The target is an ACT domain-containing protein.

Target sequence: MERRFYLVDAQVLPEVFLKVVRAKELLASGEARSISAATRSVDLSRSAFYKYKDCIFDSENGREVITVMATLRDETGALQSLLAGISAAGASIVTINQSTPENGAALVAVTIRTDTMQMTPEELTEKLSRQRMVVGVHCGYNL

Starting minibinder: MKRRRVKGWNWRFSDDGTLHFYLIFDDGSYSAVSRKMTREELMELLSNPDKFRDFFIRALKLLGV

Here is the predicted structure of the unmutated complex.
Amino acid sequence: MERRFYLVDAQVLPEVFLKVVRAKELLASGEARSISAATRSVDLSRSAFYKYKDCIFDSENGREVITVMATLRDETGALQSLLAGISAAGASIVTINQSTPENGAALVAVTIRTDTMQMTPEELTEKLSRQRMVVGVHCGYNL
Amino acid sequence: MKRRRVKGWNWRFSDDGTLHFYLIFDDGSYSAVSRKMTREELMELLSNPDKFRDFFIRALKLLGV
Repeated sequence: MERRFYLVDAQVLPEVFLKVVRAKELLASGEARSISAATRSVDLSRSAFYKYKDCIFDSENGREVITVMATLRDETGALQSLLAGISAAGASIVTINQSTPENGAALVAVTIRTDTMQMTPEELTEKLSRQRMVVGVHCGYNL
Repeated sequence: MKRRRVKGWNWRFSDDGTLHFYLIFDDGSYSAVSRKMTREELMELLSNPDKFRDFFIRALKLLGV
């Protein structure tokens, strides 16, 4: 199913969503070193954090950065296809890191900004995982 | 002097706008070349597998391979 995002004034949002944004800020700034610490700091359950972390974003702070970690087949065009998929999702690429393939597979780490992204990180990883040349992929929120 | 054998390579684009290319040798040493590059230039380079391959080959030549 396709996701839709709306721009909503924070004043009309339930407090739980504002806490989610606050917890993500603490993690991004390094003030909290773990999800447990961040969620405790804002009086938010971990389950609520995981439920909403990819559904609500601060549009004013729109430079959230996550890392897409992909294992690619050692084939021509695999990197280009991965990057095209990330760009098609509306994400901005910040860094890329790739090493020599081992056992026919290459590890690639792509750090992206998600402020214009049209889907959740989980939806992005699922979409990227469907590429023929992608052996595995996941996203992380760490810096 | 004994020539080092290439074991592998790594490349990365860092958030300060530098493209790094590392050639890694079997004795644990490495050689590196770097170039400042805008994100727009990088995405143009990466959008075409032939251009990226040619850049890769040129980087290897600069490192003596």

All structures and binding effects here are predictions from computer-built interfaces, not measurements.

What does N10Q+W11L+L42F do to the binder? In its first strand, Asn10 hydrogen-bonds to target Asn97, Gln98 and Ser99, while Trp11 lies against target Leu79, Ile96 and Gln98. Leu42, in its first helix, grazes target Ile96.

The design ranks far better and becomes the template for further mutations. Gln10 bonds to target Asn97, Leu11 pairs backbones with target Ile96, and Phe42 meets target Ile93. The strand pairing slides by two residues, putting binder Trp9 where Trp11 was. This register may fit better, though no single mutation can be credited.

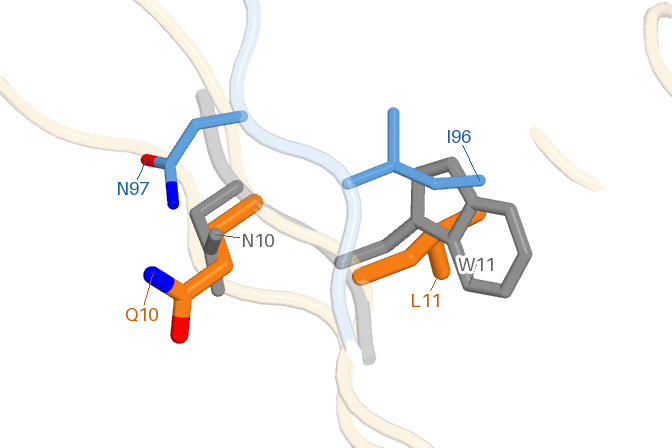
W11L and N10Q beside target Ile96 and Asn97, with old side chains gray, new ones orange and target residues blue. These views use one predicted model apiece and draw its polar contacts as dashes; the discussion ignores those that don't recur across predictions.

How does L11K+D15I+L46V+F52Y fare? Leu11 touches target Ile96, and loop residue Asp15 forms salt bridges with target Arg63 and Arg113. Leu46 contacts target Leu83, Ile93 and Ile96, and Phe52, in the second helix, contacts target Leu79.

It ranks far worse, with no reliable pose. Placing a charge near hydrophobic residues and removing the salt bridges are both plausible costs.

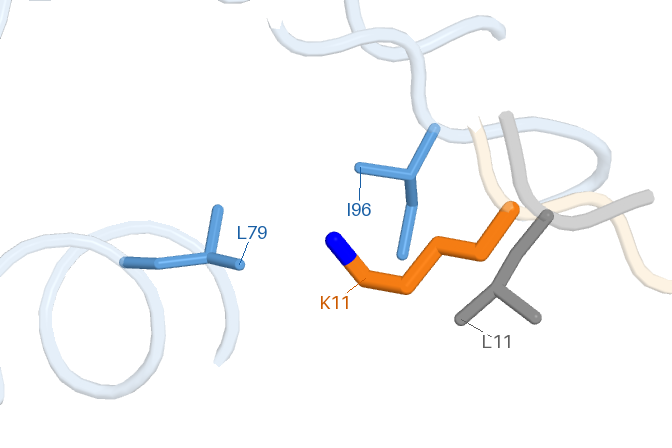
L11K overlaid near target Leu79 and Ile96.

What about G8L+R12M+F42Y+L46I? Gly8 skims target residues 98–100, Arg12 rests on target Thr95, and Phe42 and Leu46 share target Ile93.

A much weaker binder is expected. No dependable pose emerges to show why, although burying tyrosine's hydroxyl could be costly.

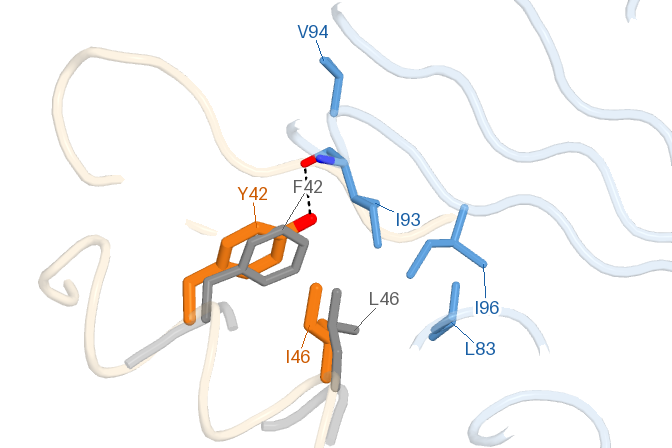
L46I and F42Y near target Leu83, Ile93 and Ile96.

And K7R+G8V+L46I? Lys7 pairs backbones with target Thr100, Gly8 offers little contact, and Leu46 covers target Leu83, Ile93 and Ile96.

The ranking is about level, and the template stays. Arg7 retains the pairing, Val8 reaches target Ser99, and Ile46 keeps leucine's partners. L46I alone therefore seems unlikely to explain the previous decline.

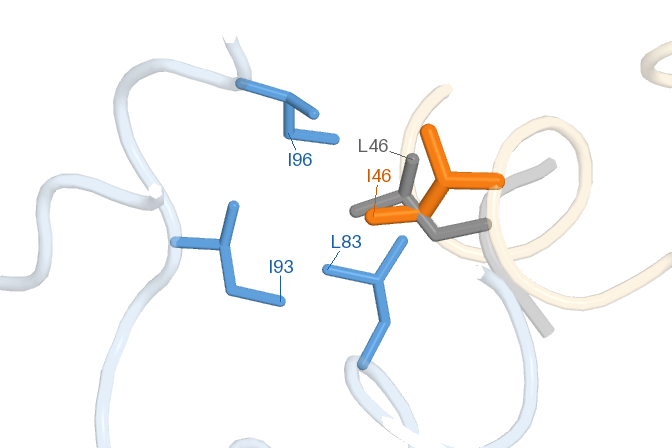
L46I against target Leu83, Ile93 and Ile96.

Where does R39Q+P49N+F52N lead? Arg39, in the first helix, bonds to the backbone of target Ile93 but sits near the like charge of target Arg113. Pro49 touches target Gln80, and Phe52 touches target Leu79.

This design ranks worse. Gln39 preserves the bond, but both asparagines largely lose contact, and Phe42 and Leu46 leave target Ile93 as the pose shifts. Lost packing probably outweighs any relief of charge repulsion.

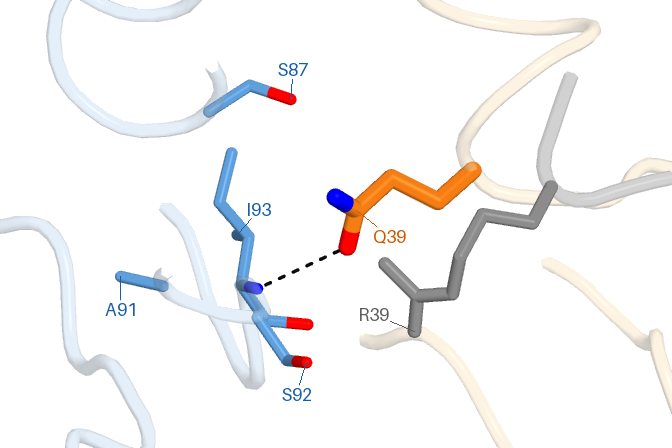
R39Q near target Ser87, Ser92 and Ile93.

What follows from W9Y+L46P+F52W? Trp9 spans target Leu79, Ile96 and Gln98, Leu46 covers target Leu83, Ile93 and Ile96, and Phe52 adjoins target Leu79.

The prediction is a far weaker binder. Although Trp52 adds target Leu83, Tyr9 keeps only target Gln98 and Pro46 only target Leu83. Hydrophobic coverage shrinks, and proline may also distort the helix.

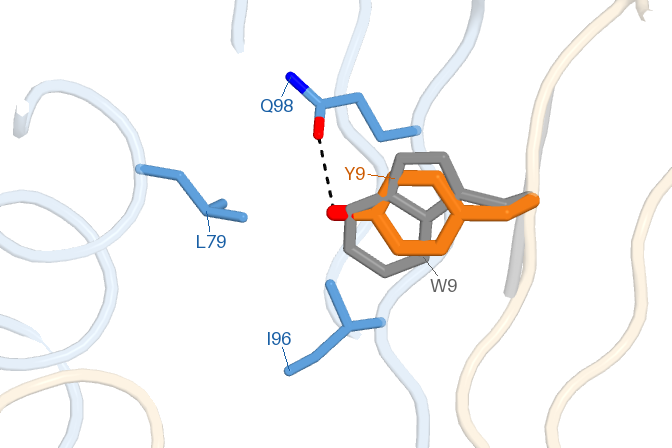
W9Y beside target Leu79, Ile96 and Gln98.

How does V6I+G8L+Q10L+F42W compare? Val6, in a loop, bonds through its backbone to target Thr100, and Gly8 hardly engages. Gln10 bonds to target Asn97, and Phe42 leans on target Ile93.

It ranks much worse. Leu8 touches target Ser99 and Trp42 bonds to the backbone of target Ile93, but Leu10 cannot make glutamine's hydrogen bond, and Leu46 loses target Ile96. Those losses may contribute.

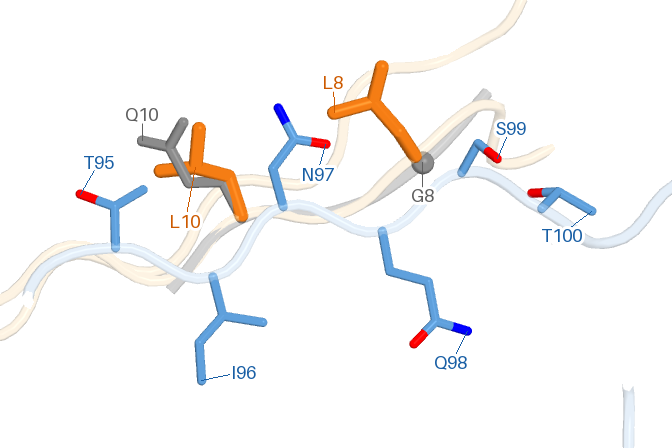
Q10L and G8L along target residues 95–100.

What happens with W9S+F42Y+L46F? Trp9 covers target Leu79, Ile96 and Gln98, Phe42 contacts target Ile93, and Leu46 bridges target Leu83, Ile93 and Ile96.

The design ranks far worse and finds no trustworthy pose. Serine cannot fill tryptophan's space, and the enlarged helix residues might crowd each other.

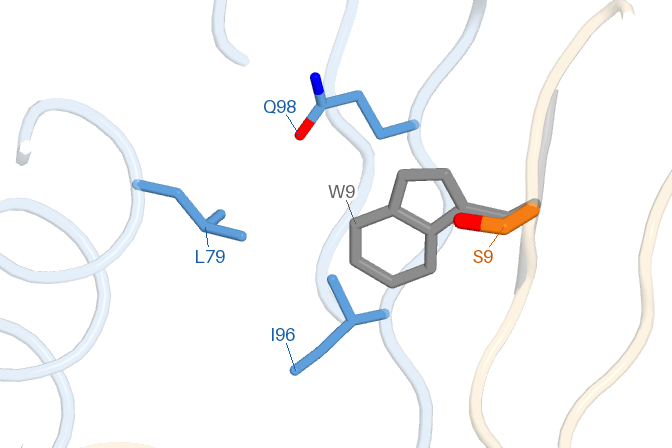
W9S overlaid near target Leu79, Ile96 and Gln98.

What of W9F+Q10N+R39Y+N48A? Trp9 reaches target Leu79, Ile96 and Gln98, Gln10 bonds to target Asn97, and Arg39 bonds to target Ile93. Loop residue Asn48 has no steady partner.

A weaker binder is expected. Phe9 holds target Leu79 and Gln98 but misses Ile96, while the shorter Asn10 only brushes the target strand. Tyr39 trades its bond for packing on target Ile93, which Phe42 and Leu46 vacate. Reach seems to matter at positions 9 and 10.

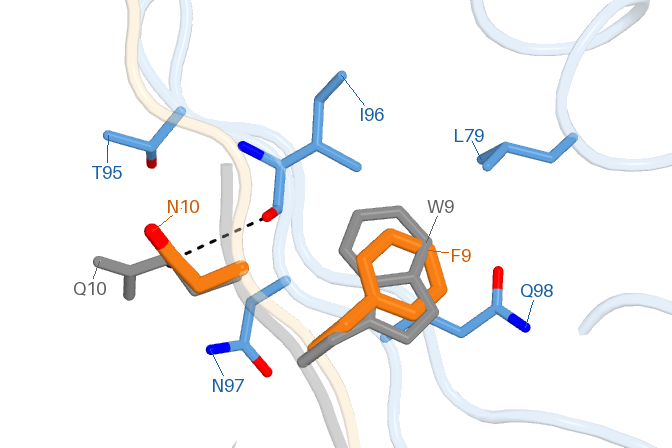
W9F and Q10N near target Leu79, Ile96, Asn97 and Gln98.

How about G8L+W9N+R12Y? Along the binder strand, Gly8 grazes target residues 98–100, Trp9 covers target Leu79, Ile96 and Gln98, and Arg12 touches target Thr95.

This ranks far worse, without a credible pose. Replacing tryptophan with a small polar residue is again a suspect, though Leu8 also recurs in poor designs.

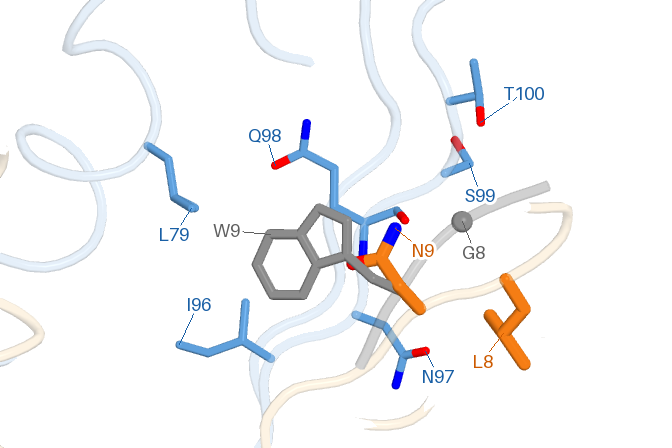
W9N and G8L overlaid near target Leu79 and residues 96–100.

What comes of Q10E+N48S+P49E? Gln10 bonds to target Asn97, Asn48 has no regular contact, and Pro49 rests on target Gln80.

The design ranks better and is the new template. In a shifted pose, Glu10 keeps the bond and Ser48 just reaches target Gln80. Glu49 packs against that glutamine and bonds to the backbone of target Gly77, an added anchor that may explain the gain.

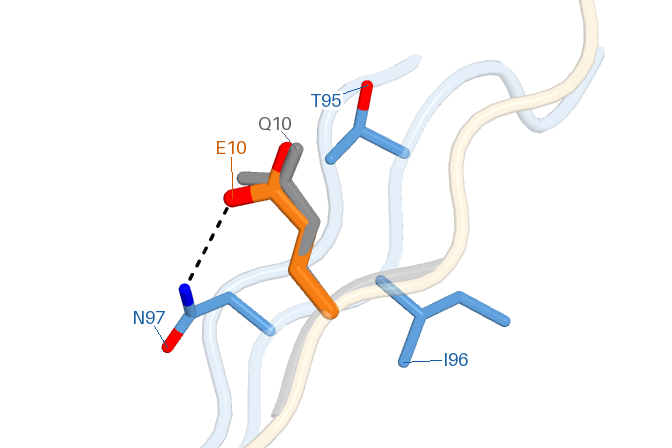
Q10E beside target Thr95, Ile96 and Asn97.

How does L11Q+R12Y+R39W perform? Leu11 pairs backbones with target Ile96, Arg12 skims target Val94 and Thr95, and Arg39 bonds to target Ile93.

It is expected to bind far more weakly. The pose changes: Gln11 pairs with target Gln98, Tyr12 lies on target Thr95 and Asn97, and Trp39 occupies target Leu83, Ile93 and Ile96. These new contacts apparently cannot make up for losing the template's register.

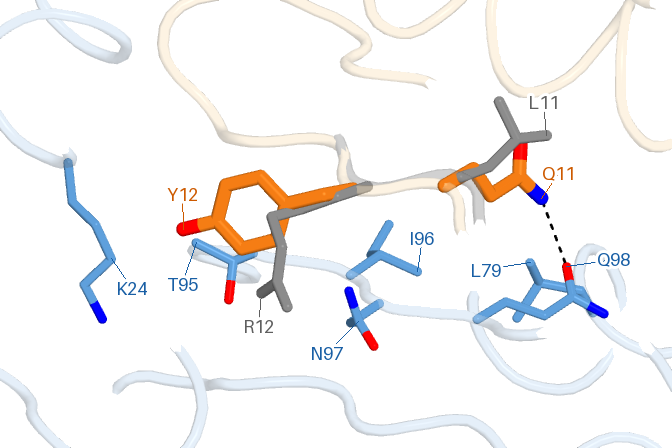
R12Y and L11Q near target Lys24, Leu79 and residues 95–98.

And L11F+F21L+E49Q? Leu11 pairs with target Ile96, Phe21 in the second strand has no steady target contact, and Glu49 engages target Gly77 and Gln80.

The result ranks much worse. Phe11 keeps the pairing, but Gln49 loses the bond to target Gly77, and Leu46 slips off target Ile93 and Ile96. Changes at 11 and 21 may repack the binder and displace its helix.

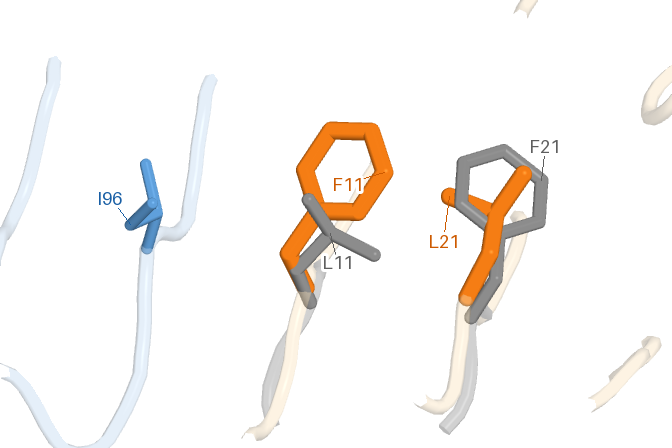
L11F and F21L with target Ile96.

What does E10V+L11Q+Y22F bring? Glu10 bonds to target Asn97, Leu11 pairs with target Ile96, and Tyr22 in the second strand has no consistent target partner.

It ranks far worse, and no convincing pose appears. Valine gives up a side-chain hydrogen bond, while glutamine may again be too polar for position 11.

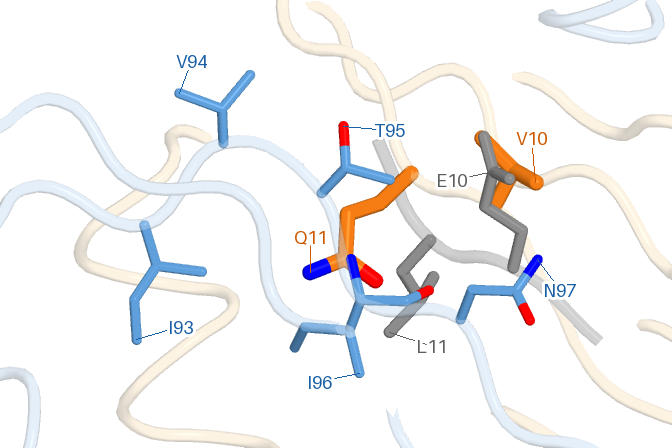
L11Q and E10V overlaid along target residues 93–97.

Where does V6I+E10Q+L46I+S47L land? Val6 bonds to target Thr100 and Glu10 to target Asn97. Leu46 covers target Leu83, Ile93 and Ile96, while its helix neighbor Ser47 grazes target Gln80.

A stronger binder is predicted, and it becomes the template. The pose shifts, Ile6 and Gln10 preserve their bonds, and Ile46 adds a backbone bond to target Gln80. Leu47 now covers target Leu83 and Ala84. That wider hydrophobic contact is a plausible cause, though no design isolates it.

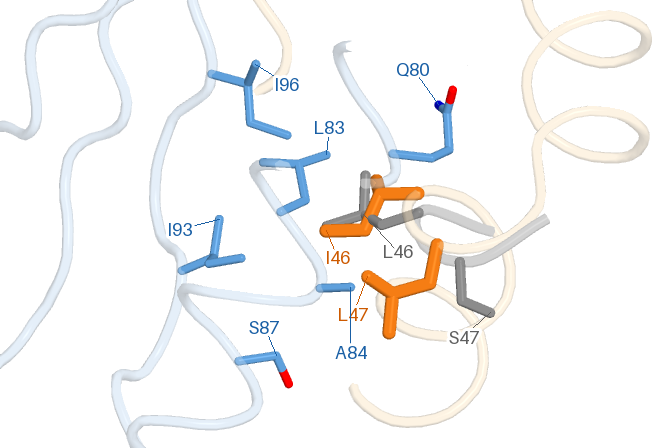
L46I and S47L near target Gln80, Leu83, Ala84, Ile93 and Ile96.

What is the effect of F13L+L47P+E49W? Phe13 pairs backbones with target Val94, Leu47 covers target Leu83 and Ala84, and Glu49 now touches target Thr76 and Gln80.

The design ranks far worse. Leu13 stays paired and Trp49 spreads over target Leu79, Gln80 and Leu83. Pro47 takes over Ile46's bond to target Gln80 but loses leucine's packing, and it may strain the helix.

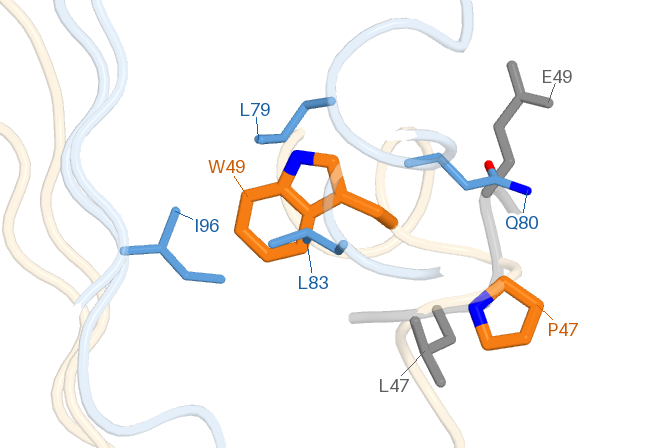
E49W and L47P near target Leu79, Gln80, Leu83 and Ile96.

How does I6E+G8Y+F13A+R39A turn out? Ile6 bonds to target Thr100, Gly8 skims the target strand, Phe13 pairs with target Val94, and Arg39 bonds to target Ile93.

Much weaker binding is expected. Glu6 and Ala39 lose contact, Tyr8 adds little, and Ala13 remains paired. Ile46 leaves target Ile93 and Ile96, and Leu47 leaves target Leu83, suggesting that the shortened side chains had helped position the helix.

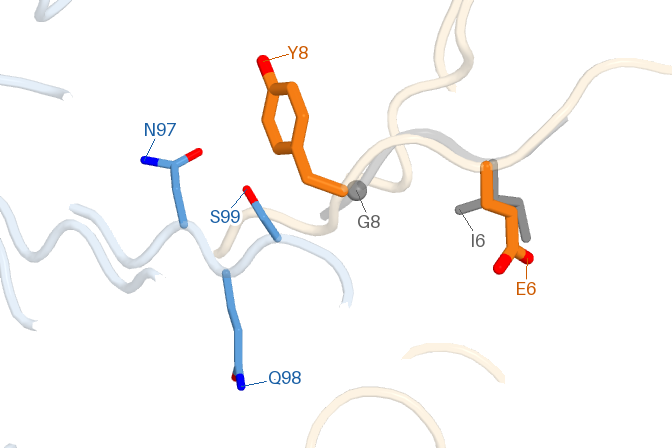
G8Y and I6E near target Asn97, Gln98 and Ser99.

The best design is the template produced by V6I+E10Q+L46I+S47L. It ranks far better than the start, with a confidently predicted interface.

Final sequence: MKRRRIKGWQLRFSDDGTLHFYLIFDDGSYSAVSRKMTREEFMELILSEDKFRDFFIRALKLLGV

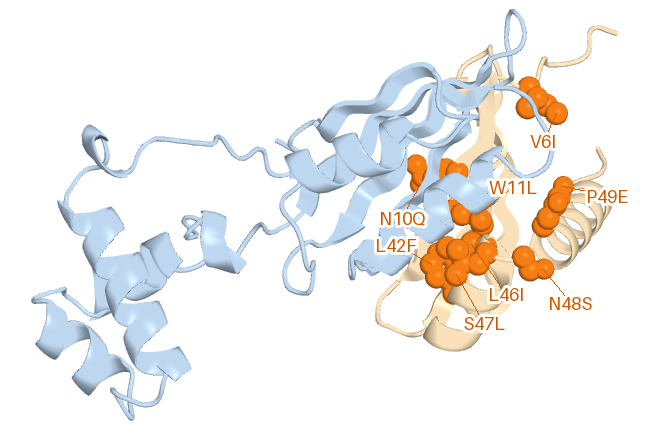
The final complex, with the target pale blue, the binder pale orange and side chains changed from the start as orange spheres.

The predictions favor a binder strand whose residues 7, 9, 11 and 13 pair backbones with target Thr100, Gln98, Ile96 and Val94. They prefer tryptophan at 9 to span target Leu79 and Ile96, glutamine or glutamate at 10 to reach target Asn97, leucine at 11 and phenylalanine at 13.

Beside that strand, binder Phe42, leucine or isoleucine at 46, Leu47 and Phe52 cover the hydrophobic surface of target Leu79, Leu83, Ala84, Ile93 and Ile96. Around its rim, the favored polar residues are binder Asp15 for target Arg113, Arg39 for the backbone of target Ile93, and Glu49 near target Thr76 and Gln80.

Because mutations come in groups, the cautions are tentative. The predictions disfavor smaller residues at binder position 9, short or nonpolar ones at 10, polar ones at 11, bulky ones at 8, anything larger than phenylalanine at 42, and proline at 46 or 47.